Biochemist: The target is a DNA-binding protein from Mycobacterium sp., with this sequence: MQKALAPEISTWPEENPQLIGSKCASCSAVVFPRQDRCPHCSAGGMSEVKLPRKGTLVAWTTQGFAPGAPYIGPAGKDFVPFGVGLVQLDDVVRVEARLTESDPEKLKWGMDVELTMIPFATDAEGNEIITFAFQPA

The starting minibinder is: SNIRRMTVRLLDGTIAYIEKDEEKETVKLVWYDKDGNFLELHILKAPMTDDEIIRFVRFLGDGQF

Predicted starting complex, target first:
């Protein structure tokens, strides 16, 4: 069975999943993930907004060591380096995310990327844990 | 030089030392584990705000969104 790592941050398993953020009623800032107060102006009028699926890669690196808690993916000798990027979703918001491409020769500033859902881990009950990532478009 | 330095400590004791170079628009991250052993060096070539850098560093250290 497939389960979302964080079901509150995207519309998955809906078709054509979208990340879910907040938009401030006072200053129009958009943030991800959702939060009750605007980090830009501190106002409380945050509304839910579905984020664009496409963006461009602003920054990237390769994660070469297993993160600490709450990371539940492969670790120790089973760890496989993966790409991590800062993705500009259209002109709306920047999102930190795993990349499906980890080869630094294939990653470049401004390349087009698109949201995808990928298997991330298997839980103790054998469920496949799904997370979001960005893939070259 | 126009370098700003920051430090992020994760719950498991992992530490990231951050150098932001405003002129070069680069961010350098140097990671050590809880015992002081070197883990990794990251260099990001992008204009990032302090808040974006902190969020990105915590994402790298915690592996979540």
């Amino acid at each position: 069975m497939q389960k979302a790592l964080a079901p509150e941050i995207s519309t998955w398993p809906e078709e054509n999943p979208q990340l879910i953020g907040s938009k401030c009623a006072s200053c129009s800032a958009v943030v991800f993930p959702r939060q009750d107060r605007c980090p830009h102006c501190s106002a409380g009028g945050m509304s839910e907004v579905k984020l664009p699926r496409k963006g461009t890669l602003v920054a990237w690196t390769t994660q070469g060591f297993a993160p600490g808690a709450p990371y539940i993916g492969p670790a120790g000798k089973d760890f496989v380096p993966f790409g991590v990027g800062l993705v500009q979703l259209d002109d709306v918001v920047r999102v930190e995310a795993r990349l499906t491409e980890s080869d630094p020769e294939k990653l470049k500033w401004g390349m087009d990327v698109e949201l995808t859902m990928i298997p991330f881990a298997t839980d103790a009950e054998g469920n496949e844990i799904i997370t979001f990532a960005f893939q070259p478009a | 030089s126009n370098i700003r330095r920051m430090t992020v400590r994760l719950l498991d004791g992992t530490i990231a030392y951050i150098e932001k170079d405003e002129e070069k628009e680069t961010v350098k991250l140097v990671w050590y584990d809880k015992d002081g052993n070197f883990l990794e060096l990251h260099i990001l070539k992008a204009p990032m705000t302090d808040d974006e850098i902190i969020r990105f560093v915590r994402f790298l250290g915690d592996g979540q969104f």

Structural biologist: All structures and changes in binding discussed here are computed from modelled interfaces, not measured.

Biochemist: The first trial is L29→I, in the binder's third strand. What happens?

Structural biologist: It is predicted to stabilize the complex and becomes the running best. Neither side chain keeps a steady hold on the target. Elsewhere, binder H42 trades its hydrogen bond to the target's T62 backbone for one to T61, while binder L44 and D62 lose contact with target W60 and Y71, respectively. Isoleucine's branched side chain generally suits strands, so the benefit may be indirect, but the contacts don't explain it.

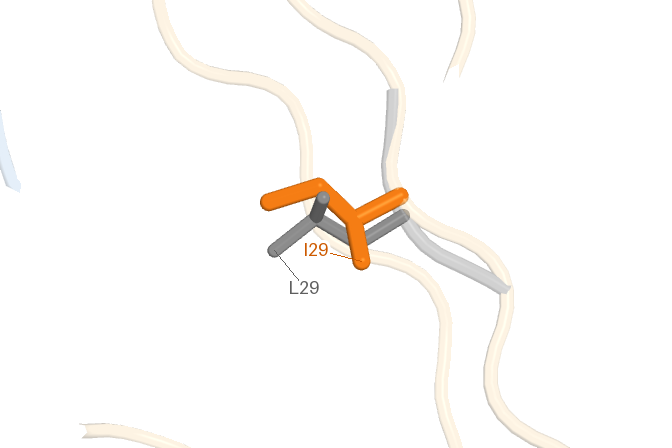
L29→I, with the old side chain gray and the new one orange; target residues, blue in these close-ups, are too distant to appear here. Dashes in these pictures mark polar contacts in a single prediction; the text follows the consensus of the predictions, so the two can differ.

Biochemist: What about W31→F, in the same strand?

Structural biologist: Predicted stability is about the same, so tryptophan stays. Both rings rest against the target's F65, which suggests that the smaller aromatic side chain covers enough of that loop residue.

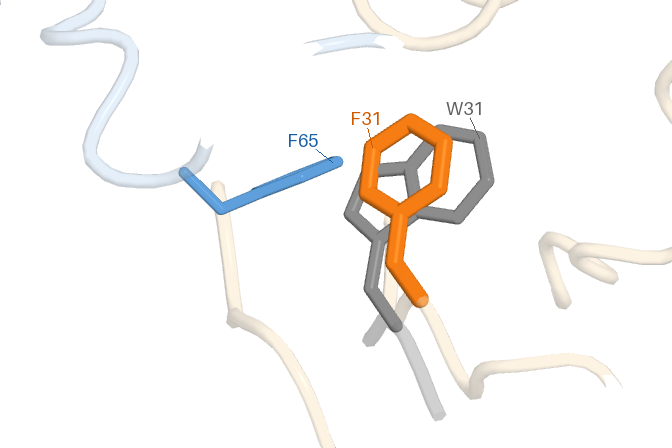
W31→F beside target F65.

Biochemist: How does F56→L, in the binder's helix, fare?

Structural biologist: That change is predicted to destabilize the complex, and it is dropped. Phenylalanine lies across the target's strands at T61, V84, G85, L86 and E96, whereas leucine only grazes V84, G85 and E96. Binder L44 picks up contacts with target A59 and W60, without making up the loss. Leucine is also hydrophobic, so what is missing is probably the ring's reach and broad face.

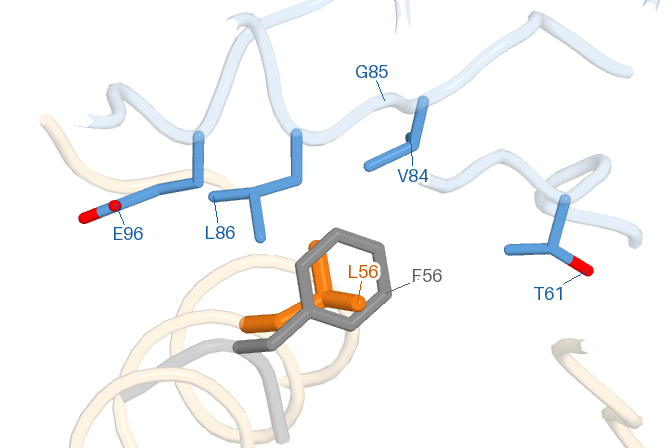
F56→L with target T61, V84, G85, L86 and E96.

Biochemist: And the reverse substitution a turn along the helix, L60→F?

Structural biologist: It is predicted to destabilize the complex greatly, so leucine remains. L60 nestles against target T61 and V84, and its backbone hydrogen-bonds to Q63. With phenylalanine, its placement can't be predicted reliably, so I can't describe new contacts. The ring may be too bulky for the space, though that is only an inference.

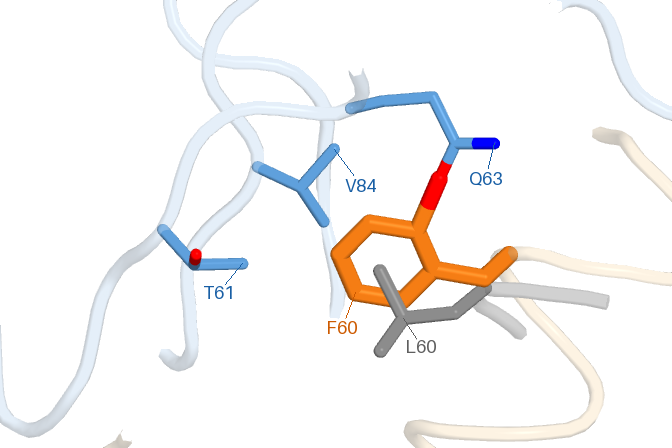
L60→F with target T61, Q63 and V84.

Biochemist: What does Q64→N do in the binder's terminal loop?

Structural biologist: It leaves predicted stability essentially unchanged and isn't kept. Glutamine only brushes target P70 and Y71, while the shorter asparagine hydrogen-bonds to the backbone of P70 and I72 and leans on Y71. The binder's own F65 gains contacts with target F82, V84 and R98, but binder G61 loses its backbone hydrogen bond to target G68. A richer set of contacts need not bring a net gain.

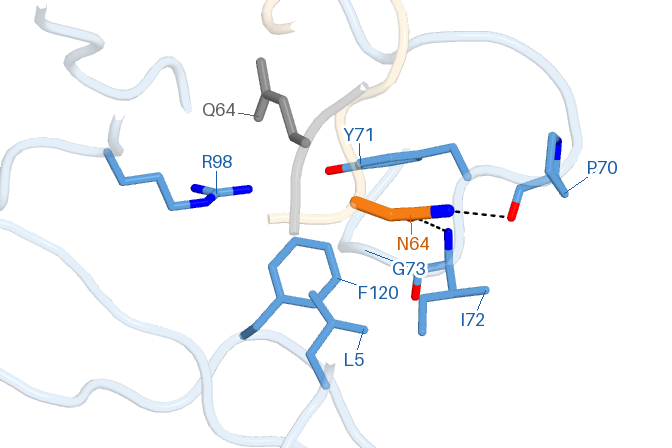
Q64→N with nearby target residues, including P70, Y71 and I72.

Biochemist: Next is E40→D, in the binder's fourth strand.

Structural biologist: This one is predicted to stabilize the complex, and it joins I29 in the running best. Going into this trial, glutamate lies against target G64 and F65. Aspartate keeps those contacts and adds a hydrogen bond to the G64 backbone, while binder F65 picks up target A6. The charge is the same, so the shorter, less flexible side chain plausibly positions its carboxylate better for this loop.

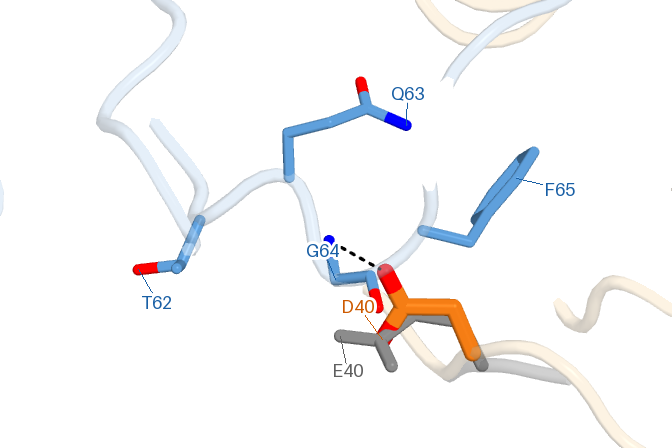
E40→D with target T62, Q63, G64 and F65.

Biochemist: What comes of D62→Y, at the end of the helix?

Structural biologist: The complex is predicted to be stabilized, and Y62 is carried forward with I29 and D40. Aspartate only skims the target loop from P67 to P70, whereas tyrosine settles against P70. Aromatic rings pair well with proline, which may explain the gain.

The surroundings shift too. Binder F59 gains contact with target R98, and binder L60 with T61 and Q63. Meanwhile D40's packing on target G64, G61's hydrogen bond to target G68 and binder F65's contact with A6 disappear.

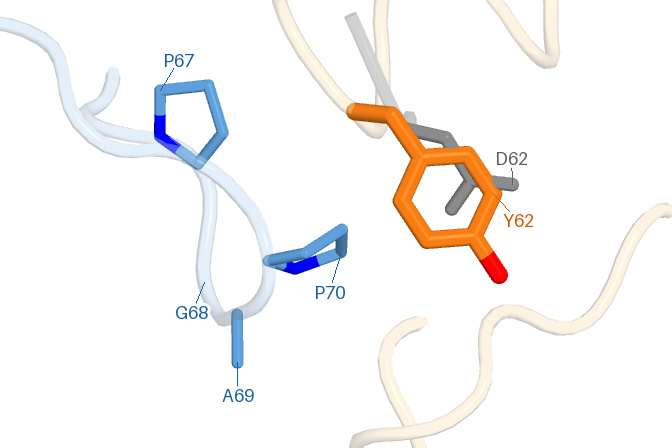
D62→Y with target P67, G68, A69 and P70.

Biochemist: What if the binder's last residue becomes polar, with F65→Q?

Structural biologist: The prediction hardly moves, and phenylalanine is retained. Its ring touches target I9, F32, P33, E96 and F132, while glutamine keeps only I9 and F132. The contacts don't explain why that costs so little, though a residue at the chain's end may be too mobile to contribute much.

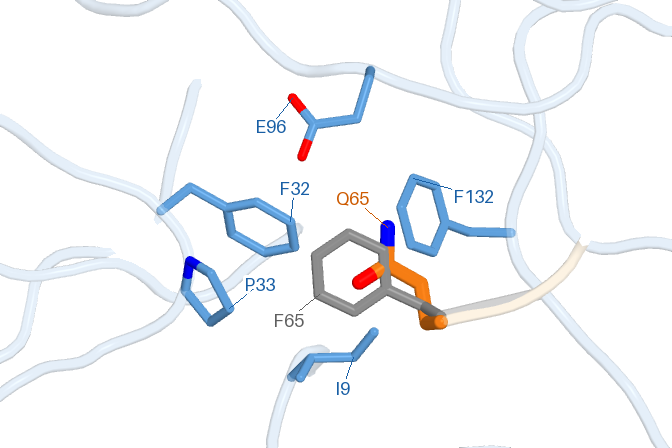
Binder F65→Q with target I9, F32, P33, E96 and F132.

Biochemist: How does W31→F do now that D40 and Y62 are present?

Structural biologist: Again it is predicted to be neutral, and W31 stays. Either ring sits against target F65. This time binder D12 also touches target G68 and hydrogen-bonds to its backbone, with no evident benefit.

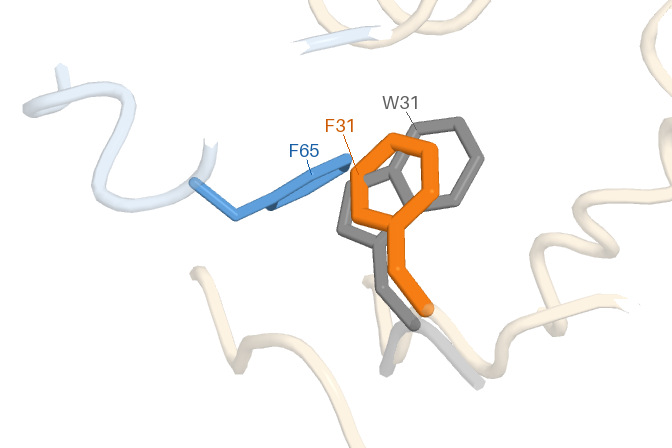
W31→F beside target F65, in the design carrying D40 and Y62.

Biochemist: Back in the helix, what about E52→A?

Structural biologist: Alanine is predicted to destabilize the complex severely and is discarded. Glutamate forms a salt bridge with target R94, while alanine has no charge to offer and makes only glancing contact with E96. Binder F59, Q64 and F65 also lose target R98, F120 and I9, respectively, although F56 gains E96 and Q64 gains P70. The lost charge pair is the likeliest cause, and it may help hold the whole helix in position.

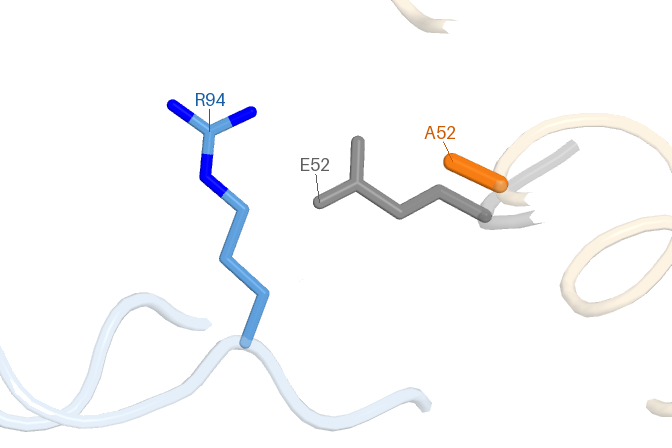
E52→A beside target R94.

Biochemist: Does L44→K, in the fourth strand, make a difference?

Structural biologist: No appreciable change in stability is predicted, so the running best keeps leucine. Both side chains lie against target T61, and lysine's hydrocarbon stem can presumably stand in for leucine. Nearby, binder H42 gains a hydrogen bond to target Q63, binder K45 reaches W109, and binder P47 replaces A46 against V58.

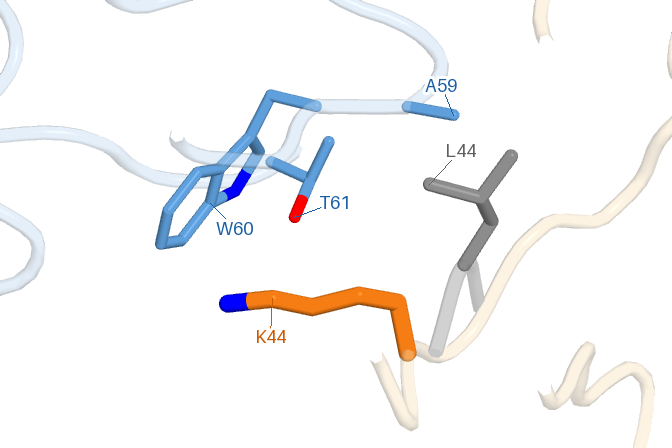
L44→K with target A59, W60 and T61.

Biochemist: And L39→Q, earlier in that strand?

Structural biologist: The complex is predicted to be about as stable as before, and the change isn't adopted. Glutamine rests on target F65 just as leucine does, so this contact doesn't seem to require a fully hydrophobic side chain.

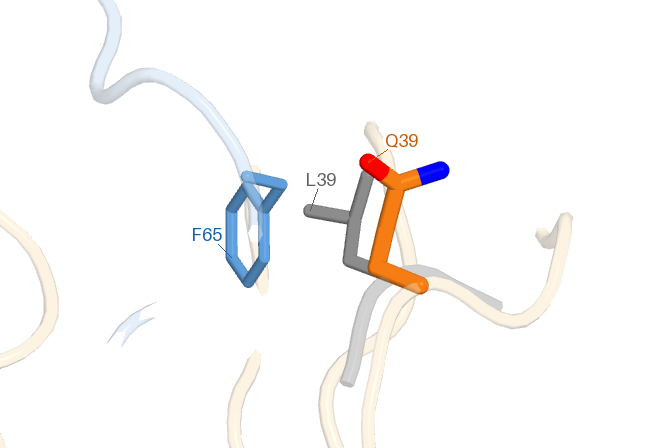
L39→Q beside target F65.

Biochemist: What happens with G63→E, just past the helix?

Structural biologist: It is predicted to destabilize the complex, so glycine stays. Glycine has only faint contact with target P67, Y71, F82, R98 and F120. Glutamate presses against P67, F82, R98 and F120 and forms a salt bridge with R98.

However, binder F59 loses target R98, L60 loses T61 and Y62 loses P70, even as D40 regains G64 and F56 regains E96. I infer that the side chain displaces its neighbors, or that the turn needs glycine's flexibility. A new salt bridge can cost more than it brings.

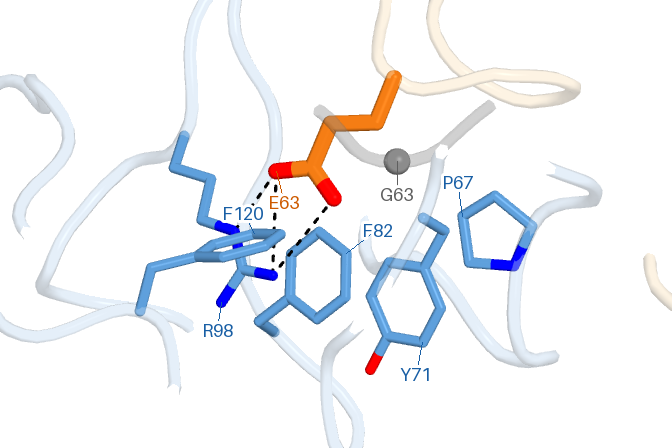
G63→E with target P67, Y71, F82, R98 and F120.

Biochemist: How does a larger ring do at position 62, with Y62→W?

Structural biologist: Tryptophan is predicted to destabilize the complex, and tyrosine keeps its place. The packing against target P70 is lost, leaving light touches on P67 and Y71. Since aspartate also sat loosely here, the loop seems to reward a ring that fits against the proline, and extra bulk is no substitute.

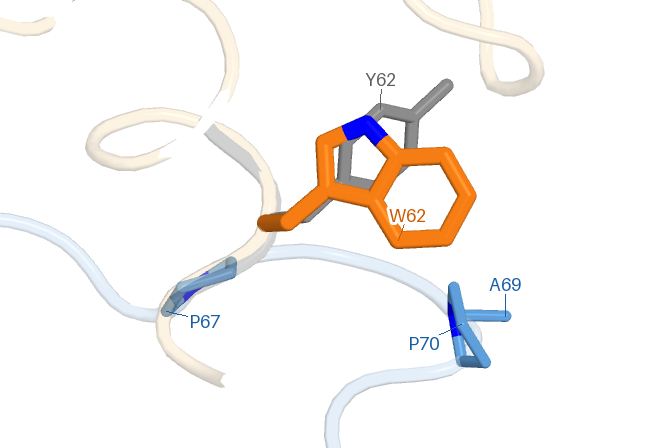
Y62→W with target P67, A69 and P70.

Biochemist: What about H42→K, in the fourth strand?

Structural biologist: Predicted stability holds roughly level, and histidine is kept. It packs against target T61 and hydrogen-bonds to it, whereas lysine hydrogen-bonds to T62. Binder K45, A46 and E52 gain contacts with target W109, A59 and L86, respectively, while D40 loses its hydrogen bond to target G64. These exchanges may simply cancel.

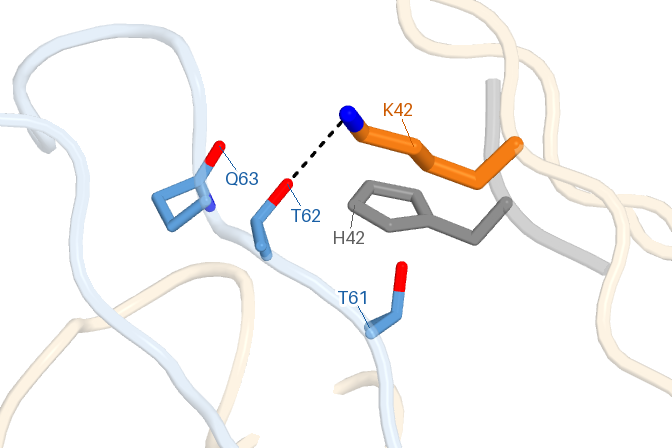
H42→K with target T61, T62 and Q63.

Biochemist: And F56→L, this time on the current running best?

Structural biologist: Once more it is predicted to destabilize the complex and is set aside. The ring's packing on target T61, V84, G85 and L86 gives way to marginal contact with V84, G85 and E96. Binder L44 again reaches target A59 and W60, and binder E52 reaches L86, but neither compensates. The repeat supports the idea that this surface needs a broad side chain.

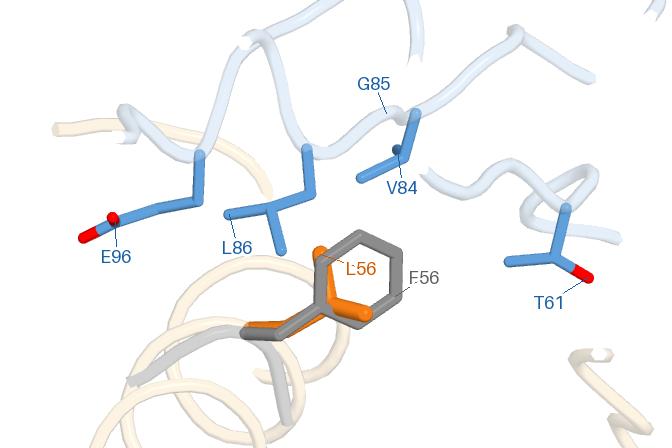
F56→L with target T61, V84, G85, L86 and E96, in the design carrying D40 and Y62.

Biochemist: What does M48→Q do, in the loop before the helix?

Structural biologist: The change is predicted to destabilize the complex, so methionine remains. It packs against target L86, whereas glutamine lies against R94. Binder P47 loses its backbone hydrogen bond to R94, though binder F56 gains contact with E96. The polar amide probably makes a poor partner for L86 and unsettles this short loop.

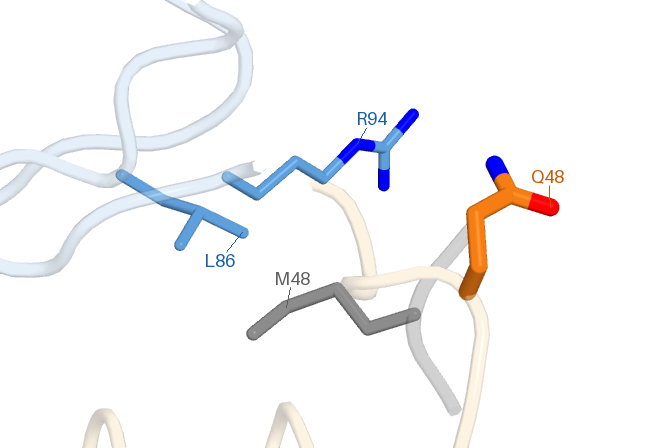
M48→Q with target L86 and R94.

Biochemist: Which design comes out best overall?

Structural biologist: The one combining L29→I, E40→D and D62→Y. It is predicted to form a far more stable complex than the starting binder, and its interface is modelled with confidence. Its sequence is: SNIRRMTVRLLDGTIAYIEKDEEKETVKIVWYDKDGNFLDLHILKAPMTDDEIIRFVRFLGYGQF

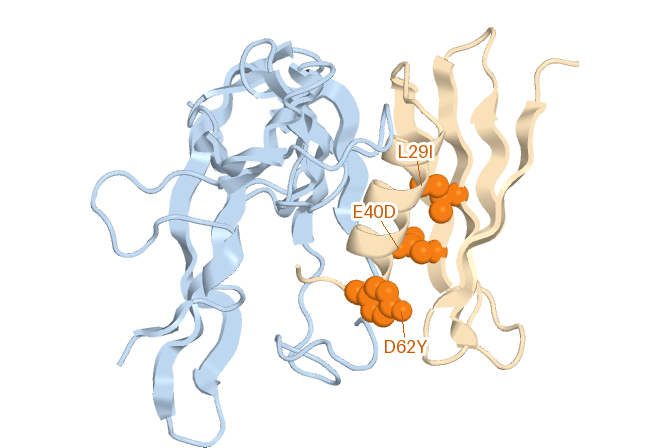
The final complex, with the target pale blue, the binder pale orange and the side chains that differ from the start as orange spheres.

Biochemist: So what does this target want from a binder?

Structural biologist: The predictions favor a helix with closely fitted hydrophobic side chains against the target's strands: a broad ring at binder position 56 over V84, G85 and L86, and leucine at 60 against T61 and V84. They also favor glutamate at 52 to pair with target R94, and methionine at 48 against L86. Binder R55 forms a salt bridge with target E96, and binder F59 covers V84, E96, A97 and R98, but neither was varied, so their importance is untested.

Along the target's loops, the preferences are a short acidic side chain at binder position 40 for the G64 backbone, and tyrosine at 62 against P70. Isoleucine at 29 appears to help indirectly. Binder positions 31, 39, 42, 44, 64 and 65 tolerate the substitutes tried, without gaining from them.

Above all, the predictions argue against removing the charge at 52 or putting a bulky ring at 60. They also disfavor shrinking 56 to leucine, enlarging 62 to tryptophan, putting a polar amide at 48 and replacing the glycine at 63 with glutamate.